Student: The target is an Mth938-like domain-containing protein from Arenimonas: MQITQELPDFRYLCRGVSAGGVLVNERELRASFLLTPHELVEDWTLDTLTAADDAHWQRVLDLQPALFILGTGDVQAFPAPKQLAFFLQRGIGFETMNNAAAARTFNILAQEGRNVVAGFLIAQ

The starting binder is a nanobody, numbered sequentially along its chain: QVQLVESGGGSAQPGGSLRLSCAVSGSTSDILAVGWFRQAPGKQRELVARILRFASYINYADSVKGRFTISRDNGWNTVYLQSNSLKPEDSAVYYCNVILDEDPYGPTPEYWGQGTQVTVSS

Computed backbone of the complex, before any changes:
Amino acid sequence: MQITQELPDFRYLCRGVSAGGVLVNERELRASFLLTPHELVEDWTLDTLTAADDAHWQRVLDLQPALFILGTGDVQAFPAPKQLAFFLQRGIGFETMNNAAAARTFNILAQEGRNVVAGFLIAQ
Amino acid sequence: QVQLVESGGGSAQPGGSLRLSCAVSGSTSDILAVGWFRQAPGKQRELVARILRFASYINYADSVKGRFTISRDNGWNTVYLQSNSLKPEDSAVYYCNVILDEDPYGPTPEYWGQGTQVTVSS
């Protein structure tokens, strides 16, 4: 498949998902992180969806997403209504899915030049 | 593995409509994304619209927003493109595309149909 418009400059693609981590380009990340097509944020210390607070979400907002997709580990976890509202009130799409689905969905969106932030929860 | 067969192409007048269909046969349970692309003579193939399995976001090319609508049946056996308010610039061969998620550690294969011609009179 070829995307025919000039692609935005992107630096990151997810190359694999295992129980212990996510391979981003050549690096296996073994702790939770945020990713855009152009930026990798490794100091995102969030273990579970239910543990997220406004500071965790503010790190996502700082990346200025149009869409936030969150890989919640091996199994999809569902956000509380308050968590959904946090993003929707700001005009940001918010979707949760397992990490494998998030990685593949991120790659599609990045290659299409979309303004996406992906988060990945990796249990310690 | 899937096989893709497009239909519904043909000629239209400016302002007219066509409904393209893509029959998807084979193992559809692994579908990650379905979409339509188009290629006009002398141009590169470009995305028209795409549906993702795991996100509600639907991606449309800017040139077709508000005029084209992509949809699919519940079983992912048929993908549609309702193409309204057609312009001569929409003339192209339209291709159905499916992305499968067969192996989370392996490649993510793409499948393409043979294409269906859409011609809008100038």

Tutor: Every structure and binding outcome here is a computed prediction, not a measurement.

Student: Is Ile99→Ala, in the binder's CDR3, harmful or helpful to the complex?

Tutor: Very harmful, the prediction says. Ile99 rests against Ile108 on a target helix, and with alanine no reliable binding pose emerges. A lone methyl group probably cannot reach far enough to keep that hydrophobic contact. The start remains the running best.

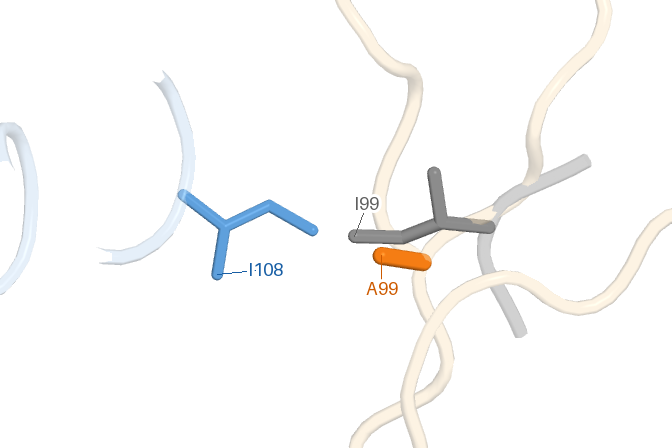
Ile99→Ala beside target Ile108, with the old side chain gray, the new one orange and target residues blue. In every panel, a dashed line is a polar contact in that particular model; only those that persist from model to model count as bonds in the text.

Student: Could you say whether Arg50→Pro with Tyr57→Trp, both in CDR2, is favourable?

Tutor: No, it is predicted to be strongly unfavourable, with no dependable pose. Arg50 lies against target Ile108 and forms a salt bridge with Glu112, while Tyr57 touches target Leu109 and hydrogen-bonds to Arg114. Proline lacks the charge and tryptophan the hydroxyl, so either could be responsible.

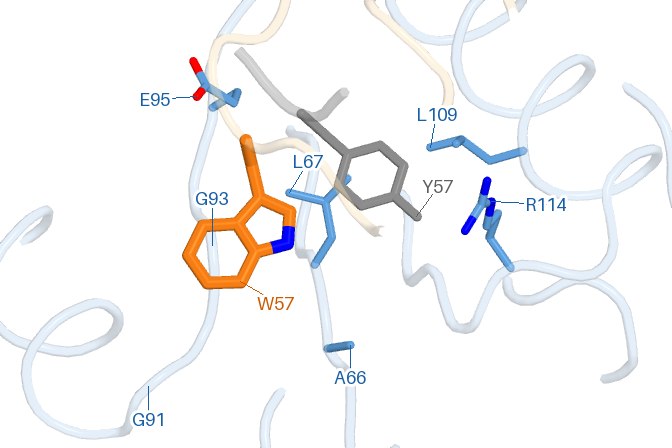
Tyr57→Trp among target residues including Leu67, Glu95, Leu109 and Arg114.

Student: Is binding gained or reduced with Arg50→Trp alone?

Tutor: Predicted binding is greatly reduced, and the nanobody finds no convincing placement. Tryptophan offers plenty of surface but cannot pair with the negative charge of target Glu112, which suggests this spot needs arginine's charge or flexible reach.

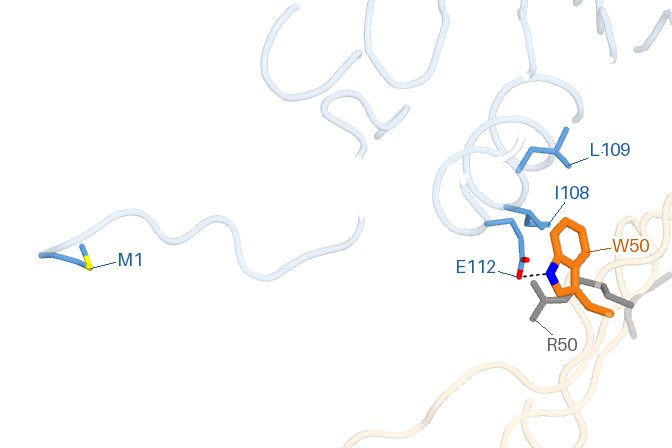
Arg50→Trp near target Ile108, Leu109 and Glu112.

Student: Characterise the effect of Leu52→Ile with Asn59→Asp, in CDR2.

Tutor: Unfavourable: modelled binding suffers badly, leaving no trustworthy pose. Leu52 sits on target Ile108 and Leu109, and isoleucine's earlier branch may fit them poorly. Asn59 hydrogen-bonds to target Glu112, where aspartate would bring two negative charges together. The two effects cannot be separated.

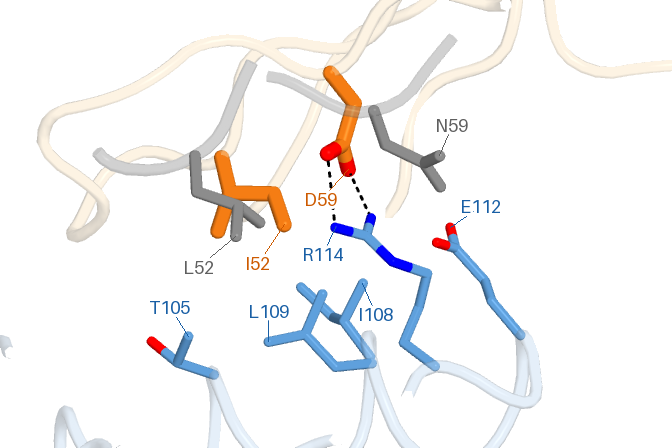
Leu52→Ile and Asn59→Asp near target Ile108, Leu109, Glu112 and Arg114.

Student: Indicate whether Arg53→Ser and Ser56→Gly in CDR2, plus Thr108→Val in CDR3, raise, lower or preserve binding.

Tutor: They sharply lower predicted binding, and the pose becomes uncertain. Binder Arg53 has no lasting contact, and Thr108 only grazes target Arg104. Ser56, however, hydrogen-bonds through both backbone and side chain to Glu95 on a target strand. Glycine removes the hydroxyl and loosens the loop, making it the likeliest suspect.

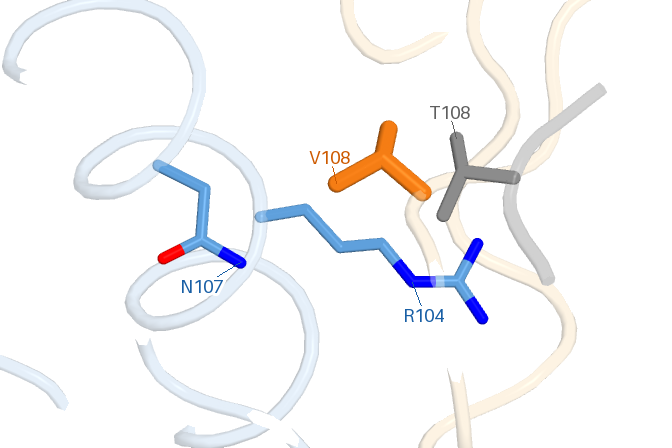
Thr108→Val near target Arg104 and Asn107.

Student: Is Ile99→Ser with Tyr105→Trp, in CDR3, harmful or helpful?

Tutor: Very harmful in the prediction, again without a credible pose. Tyr105 lies on target Val17 and Ser18 and hydrogen-bonds to the Val17 backbone, while Ile99 covers target Ile108. Since alanine at 99 is already damaging, a small polar serine could explain this, so we learn little about tryptophan.

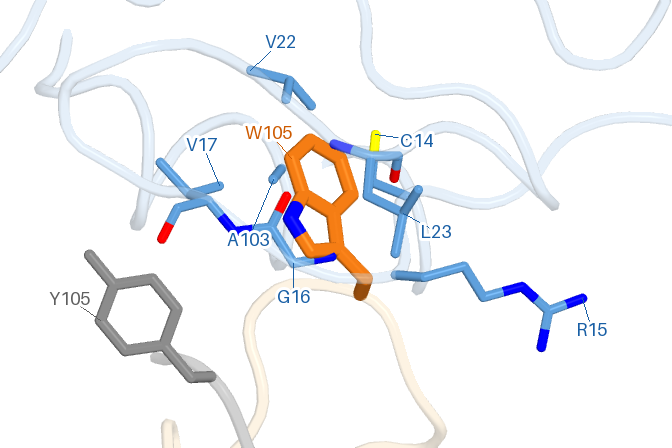
Tyr105→Trp, laid onto the earlier pose, near target Cys14, Arg15, Gly16 and Val17.

Student: Is Asn59→Tyr, in CDR2, a favourable change?

Tutor: Yes, it is predicted to be favourable, and this variant becomes the running best. Position 59 trades its hydrogen bond with target Glu112 for packing against Arg114, in a target loop. The pose shifts, and binder Tyr57 loses its hydrogen bond to that arginine. An aromatic ring pairs well with arginine's flat, charged end, which may outweigh both losses.

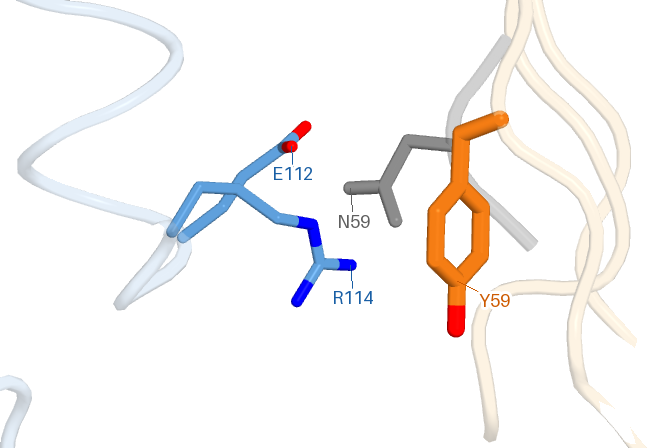
Asn59→Tyr beside target Glu112 and Arg114.

Student: Is binding gained or reduced with Leu52→Ala and Tyr59→Phe in CDR2, plus Asp101→Glu in CDR3?

Tutor: It is expected to be heavily reduced, and no pose is well supported. Alanine shortens the side chain that covers target Ile108 and Leu109, phenylalanine removes the hydroxyl from the ring against Arg114, and glutamate lengthens the acid that forms a salt bridge with Arg104. Any of these could matter.

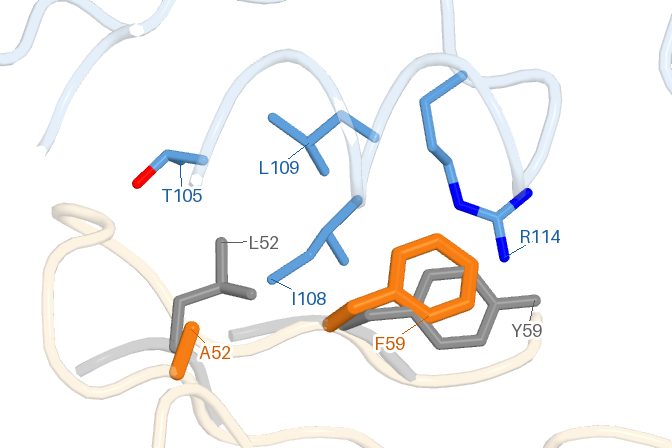
Tyr59→Phe and Leu52→Ala, laid onto the earlier pose, near target Ile108, Leu109 and Arg114.

Student: Characterise the effect of Arg50→Phe, Ala55→Asn and Ser56→Lys, all in CDR2.

Tutor: Strongly unfavourable: the predicted complex loses any reliable arrangement. Phenylalanine cannot keep the salt bridge to target Glu112, echoing tryptophan there. Ala55 packs against target Glu95 and Ser56 hydrogen-bonds to it, so larger side chains may crowd that spot, even though lysine's charge is complementary.

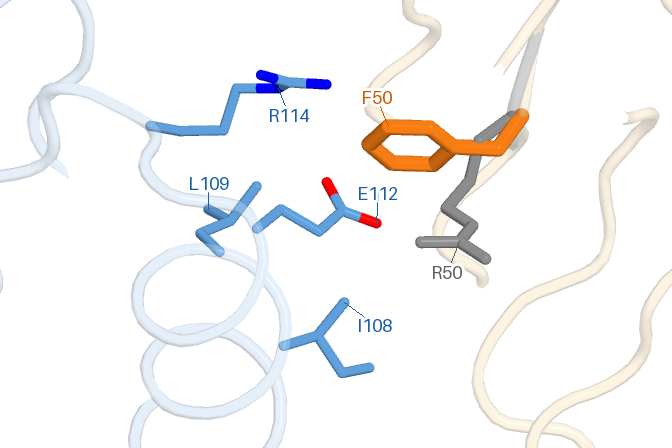
Arg50→Phe, laid onto the earlier pose, near target Ile108, Leu109, Glu112 and Arg114.

Student: Indicate whether Asp103→Ser with Tyr105→Trp, in CDR3, raises, lowers or preserves binding.

Tutor: It raises predicted binding substantially, and both mutations join the running best. Going in, Tyr105 only brushes target Arg15 and Arg104, whereas tryptophan spreads across Cys14, Arg15, Gly16, Val17, Ala103 and Arg104. Binder position 103 gives up a backbone hydrogen bond to Arg104 and keeps just a light touch. The broad ring plausibly drives the gain, though serine may contribute.

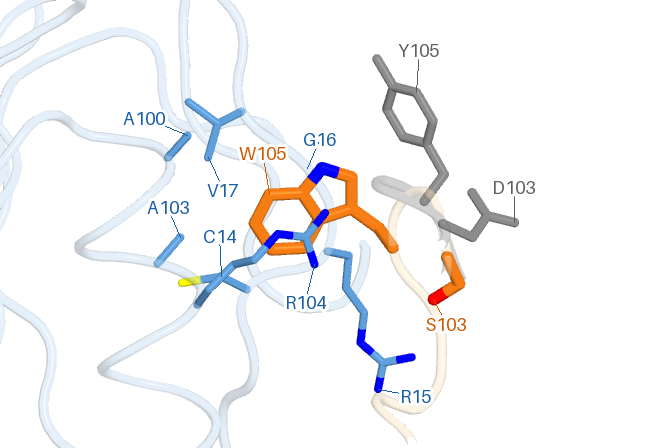
Tyr105→Trp and Asp103→Ser near target Cys14 to Val17, Ala103 and Arg104.

Student: Is Ala55→Val in CDR2 with Trp105→Thr in CDR3 harmful or helpful?

Tutor: Harmful, as modelled, so neither is kept here. Valine retains the contact with target Glu95 and adds Leu67, which binder Tyr57 lets go, and binder Phe54 gains target Met97. But threonine merely skims target Arg15 and Arg104, and losing tryptophan's wide footprint probably costs more than CDR2 gains.

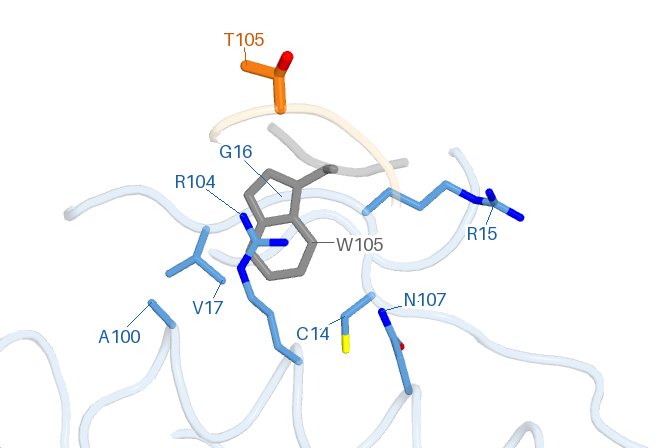
Trp105→Thr near target Cys14 to Val17 and Arg104.

Student: Are Phe54→Met and Tyr57→Trp in CDR2, with Thr108→Asn in CDR3, favourable?

Tutor: No, they are predicted to be highly unfavourable. Methionine still touches target Ala101, and binder position 108 has no stable contact either way. Tryptophan keeps tyrosine's contact with target Leu67 and backbone hydrogen bond to Glu95, adding packing on Glu95 and Leu109. Yet binder Leu32 and Asp101 stop packing against target Arg104, as does Arg50 against Glu112. Local gains may come at the expense of the fit along the helix.

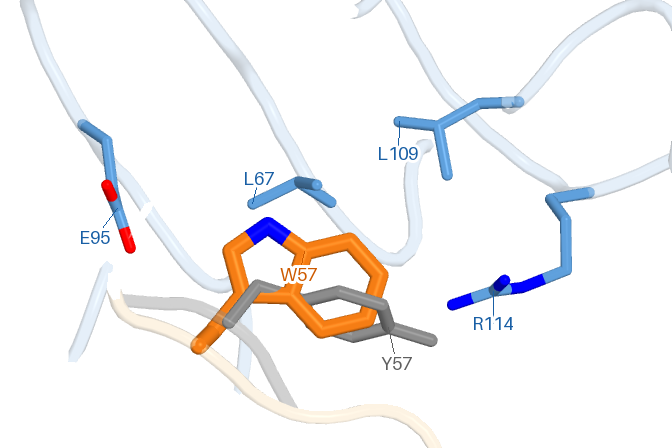
Tyr57→Trp near target Leu67, Glu95, Leu109 and Arg114.

Student: Is binding gained or reduced with Leu100→Ala and Trp105→Thr, in CDR3?

Tutor: Computed binding is much reduced. Threonine holds none of tryptophan's target contacts, the pose shifts, and binder Tyr57 loses its backbone hydrogen bond to target Glu95. Neither leucine nor alanine at 100 engages the target consistently, so any effect there is presumably through loop shape.

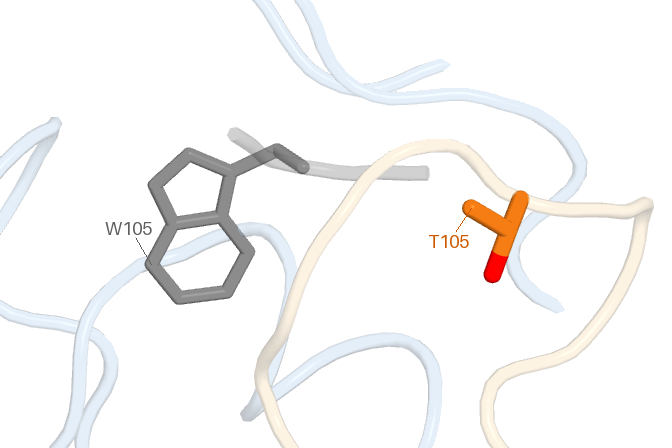
Trp105→Thr, with the old binder laid onto the new pose and no target residue close enough to draw.

Student: Characterise the effect of Leu32→Gln in CDR1, with Ile99→Val and Ser103→Pro in CDR3.

Tutor: Unfavourable: predicted binding suffers greatly. Leu32 packs against target Arg104 and Ile108, but polar glutamine hardly reaches either. Valine still meets Ile108, while proline loses serine's faint contact with Arg104 and may constrain the loop. Thinner hydrophobic cover around Ile108 is a plausible cause, though no mutation is isolated.

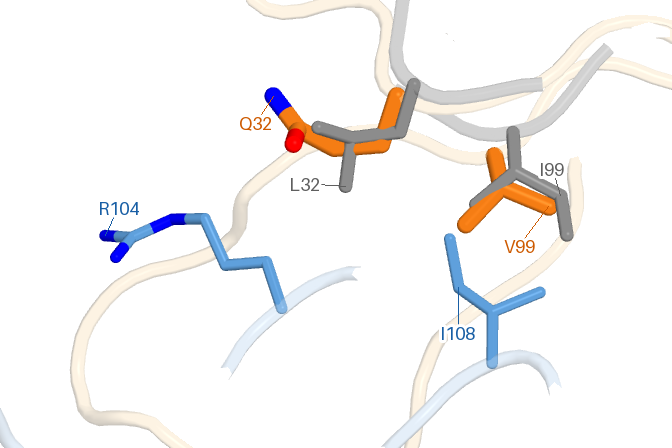
Leu32→Gln and Ile99→Val beside target Arg104 and Ile108.

Student: Indicate whether Val34→Met in CDR1, together with Ala55→Val and Trp105→Thr, raises, lowers or preserves binding.

Tutor: It raises predicted binding, and all three enter the running best. Val55 again reaches target Leu67 as well as Glu95, while binder Thr105 only brushes target Val17. The pose shifts: binder Gln44, Phe54 and Thr108 gain packing on target Glu6, Met97 and Arg104, respectively, while Leu32 loses it on Arg104, Arg50 on Glu112 and Tyr57 on Leu67.

Without Val34→Met, the other two mutations fare worse than the design they are made from, so methionine makes the difference here. Neither residue at 34 has a steady target contact, so the contacts don't explain why; it may reshape the support beneath the loops.

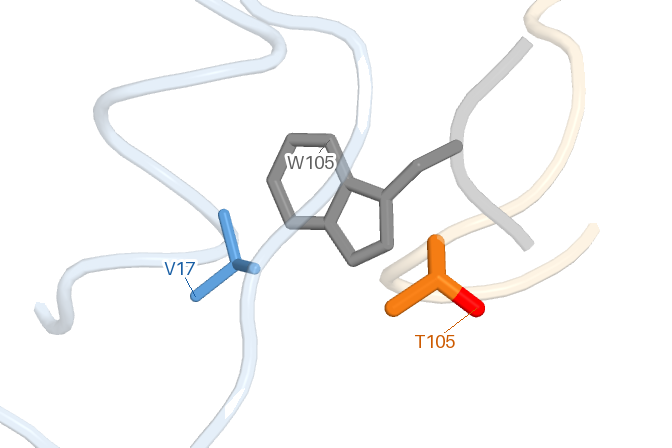
Trp105→Thr near target Val17, with the old binder laid onto the new pose.

Student: Is Tyr59→Asp in CDR2 with Asp101→Ser in CDR3 harmful or helpful?

Tutor: Very harmful, by prediction, so neither is kept. Aspartate replaces the ring's packing on target Arg114 with a salt bridge, but sits near the like charge of Glu112. Serine gives up the packing and salt bridge with target Arg104, barely reaching Ala100 and Ala101. As the pose shifts, binder Leu32 regains Arg104, but Gln44 leaves Glu6 and Val55 leaves Glu95. Both repulsion and the lost charge pair probably count.

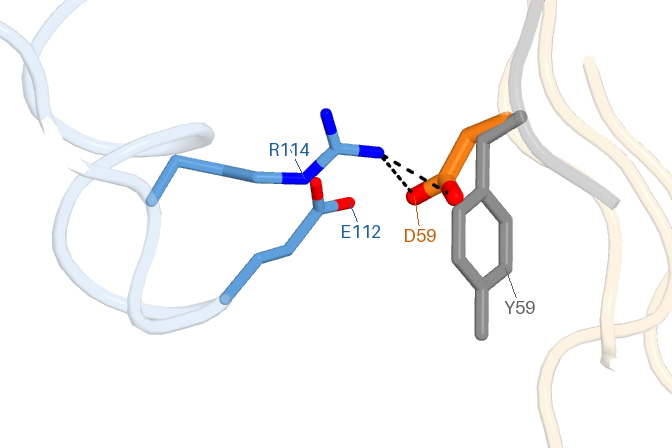
Tyr59→Asp near target Glu112 and Arg114, with the old binder laid onto the new pose.

Student: Which design is best overall?

Tutor: The one carrying Val34→Met, Ala55→Val, Asn59→Tyr, Asp103→Ser and Tyr105→Thr relative to the start. It is predicted to bind far better, with a confidently modelled interface: QVQLVESGGGSAQPGGSLRLSCAVSGSTSDILAMGWFRQAPGKQRELVARILRFVSYIYYADSVKGRFTISRDNGWNTVYLQSNSLKPEDSAVYYCNVILDESPTGPTPEYWGQGTQVTVSS

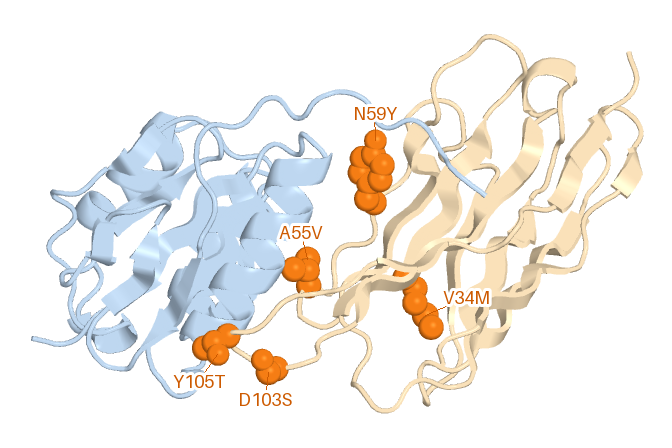
The whole final complex, target pale blue and binder pale orange, with side chains that differ from the start as orange spheres.

Student: What does this target want from a binder?

Tutor: The predictions favour hydrophobic cover on its helix, flanked by matched charges. Binder Leu32, Leu52 and Ile99 surround target Ile108, with Arg50 pairing with Glu112 and Asp101 with Arg104. On the target's strands, they favour a small hydrogen-bonding Ser56 at Glu95, with nonpolar Val55 and Phe54 against Leu67 and Met97. Tyrosine at binder position 59 suits target Arg114. Tryptophan at binder position 105 appears useful in one pose, but is dispensable alongside Met34 and Val55.

They argue against shrinking Ile99, removing Arg50's charge and, less certainly because those mutations come in combinations, disturbing Leu52, Ser56 or Asp101, making position 32 polar, or placing an acid near target Glu112.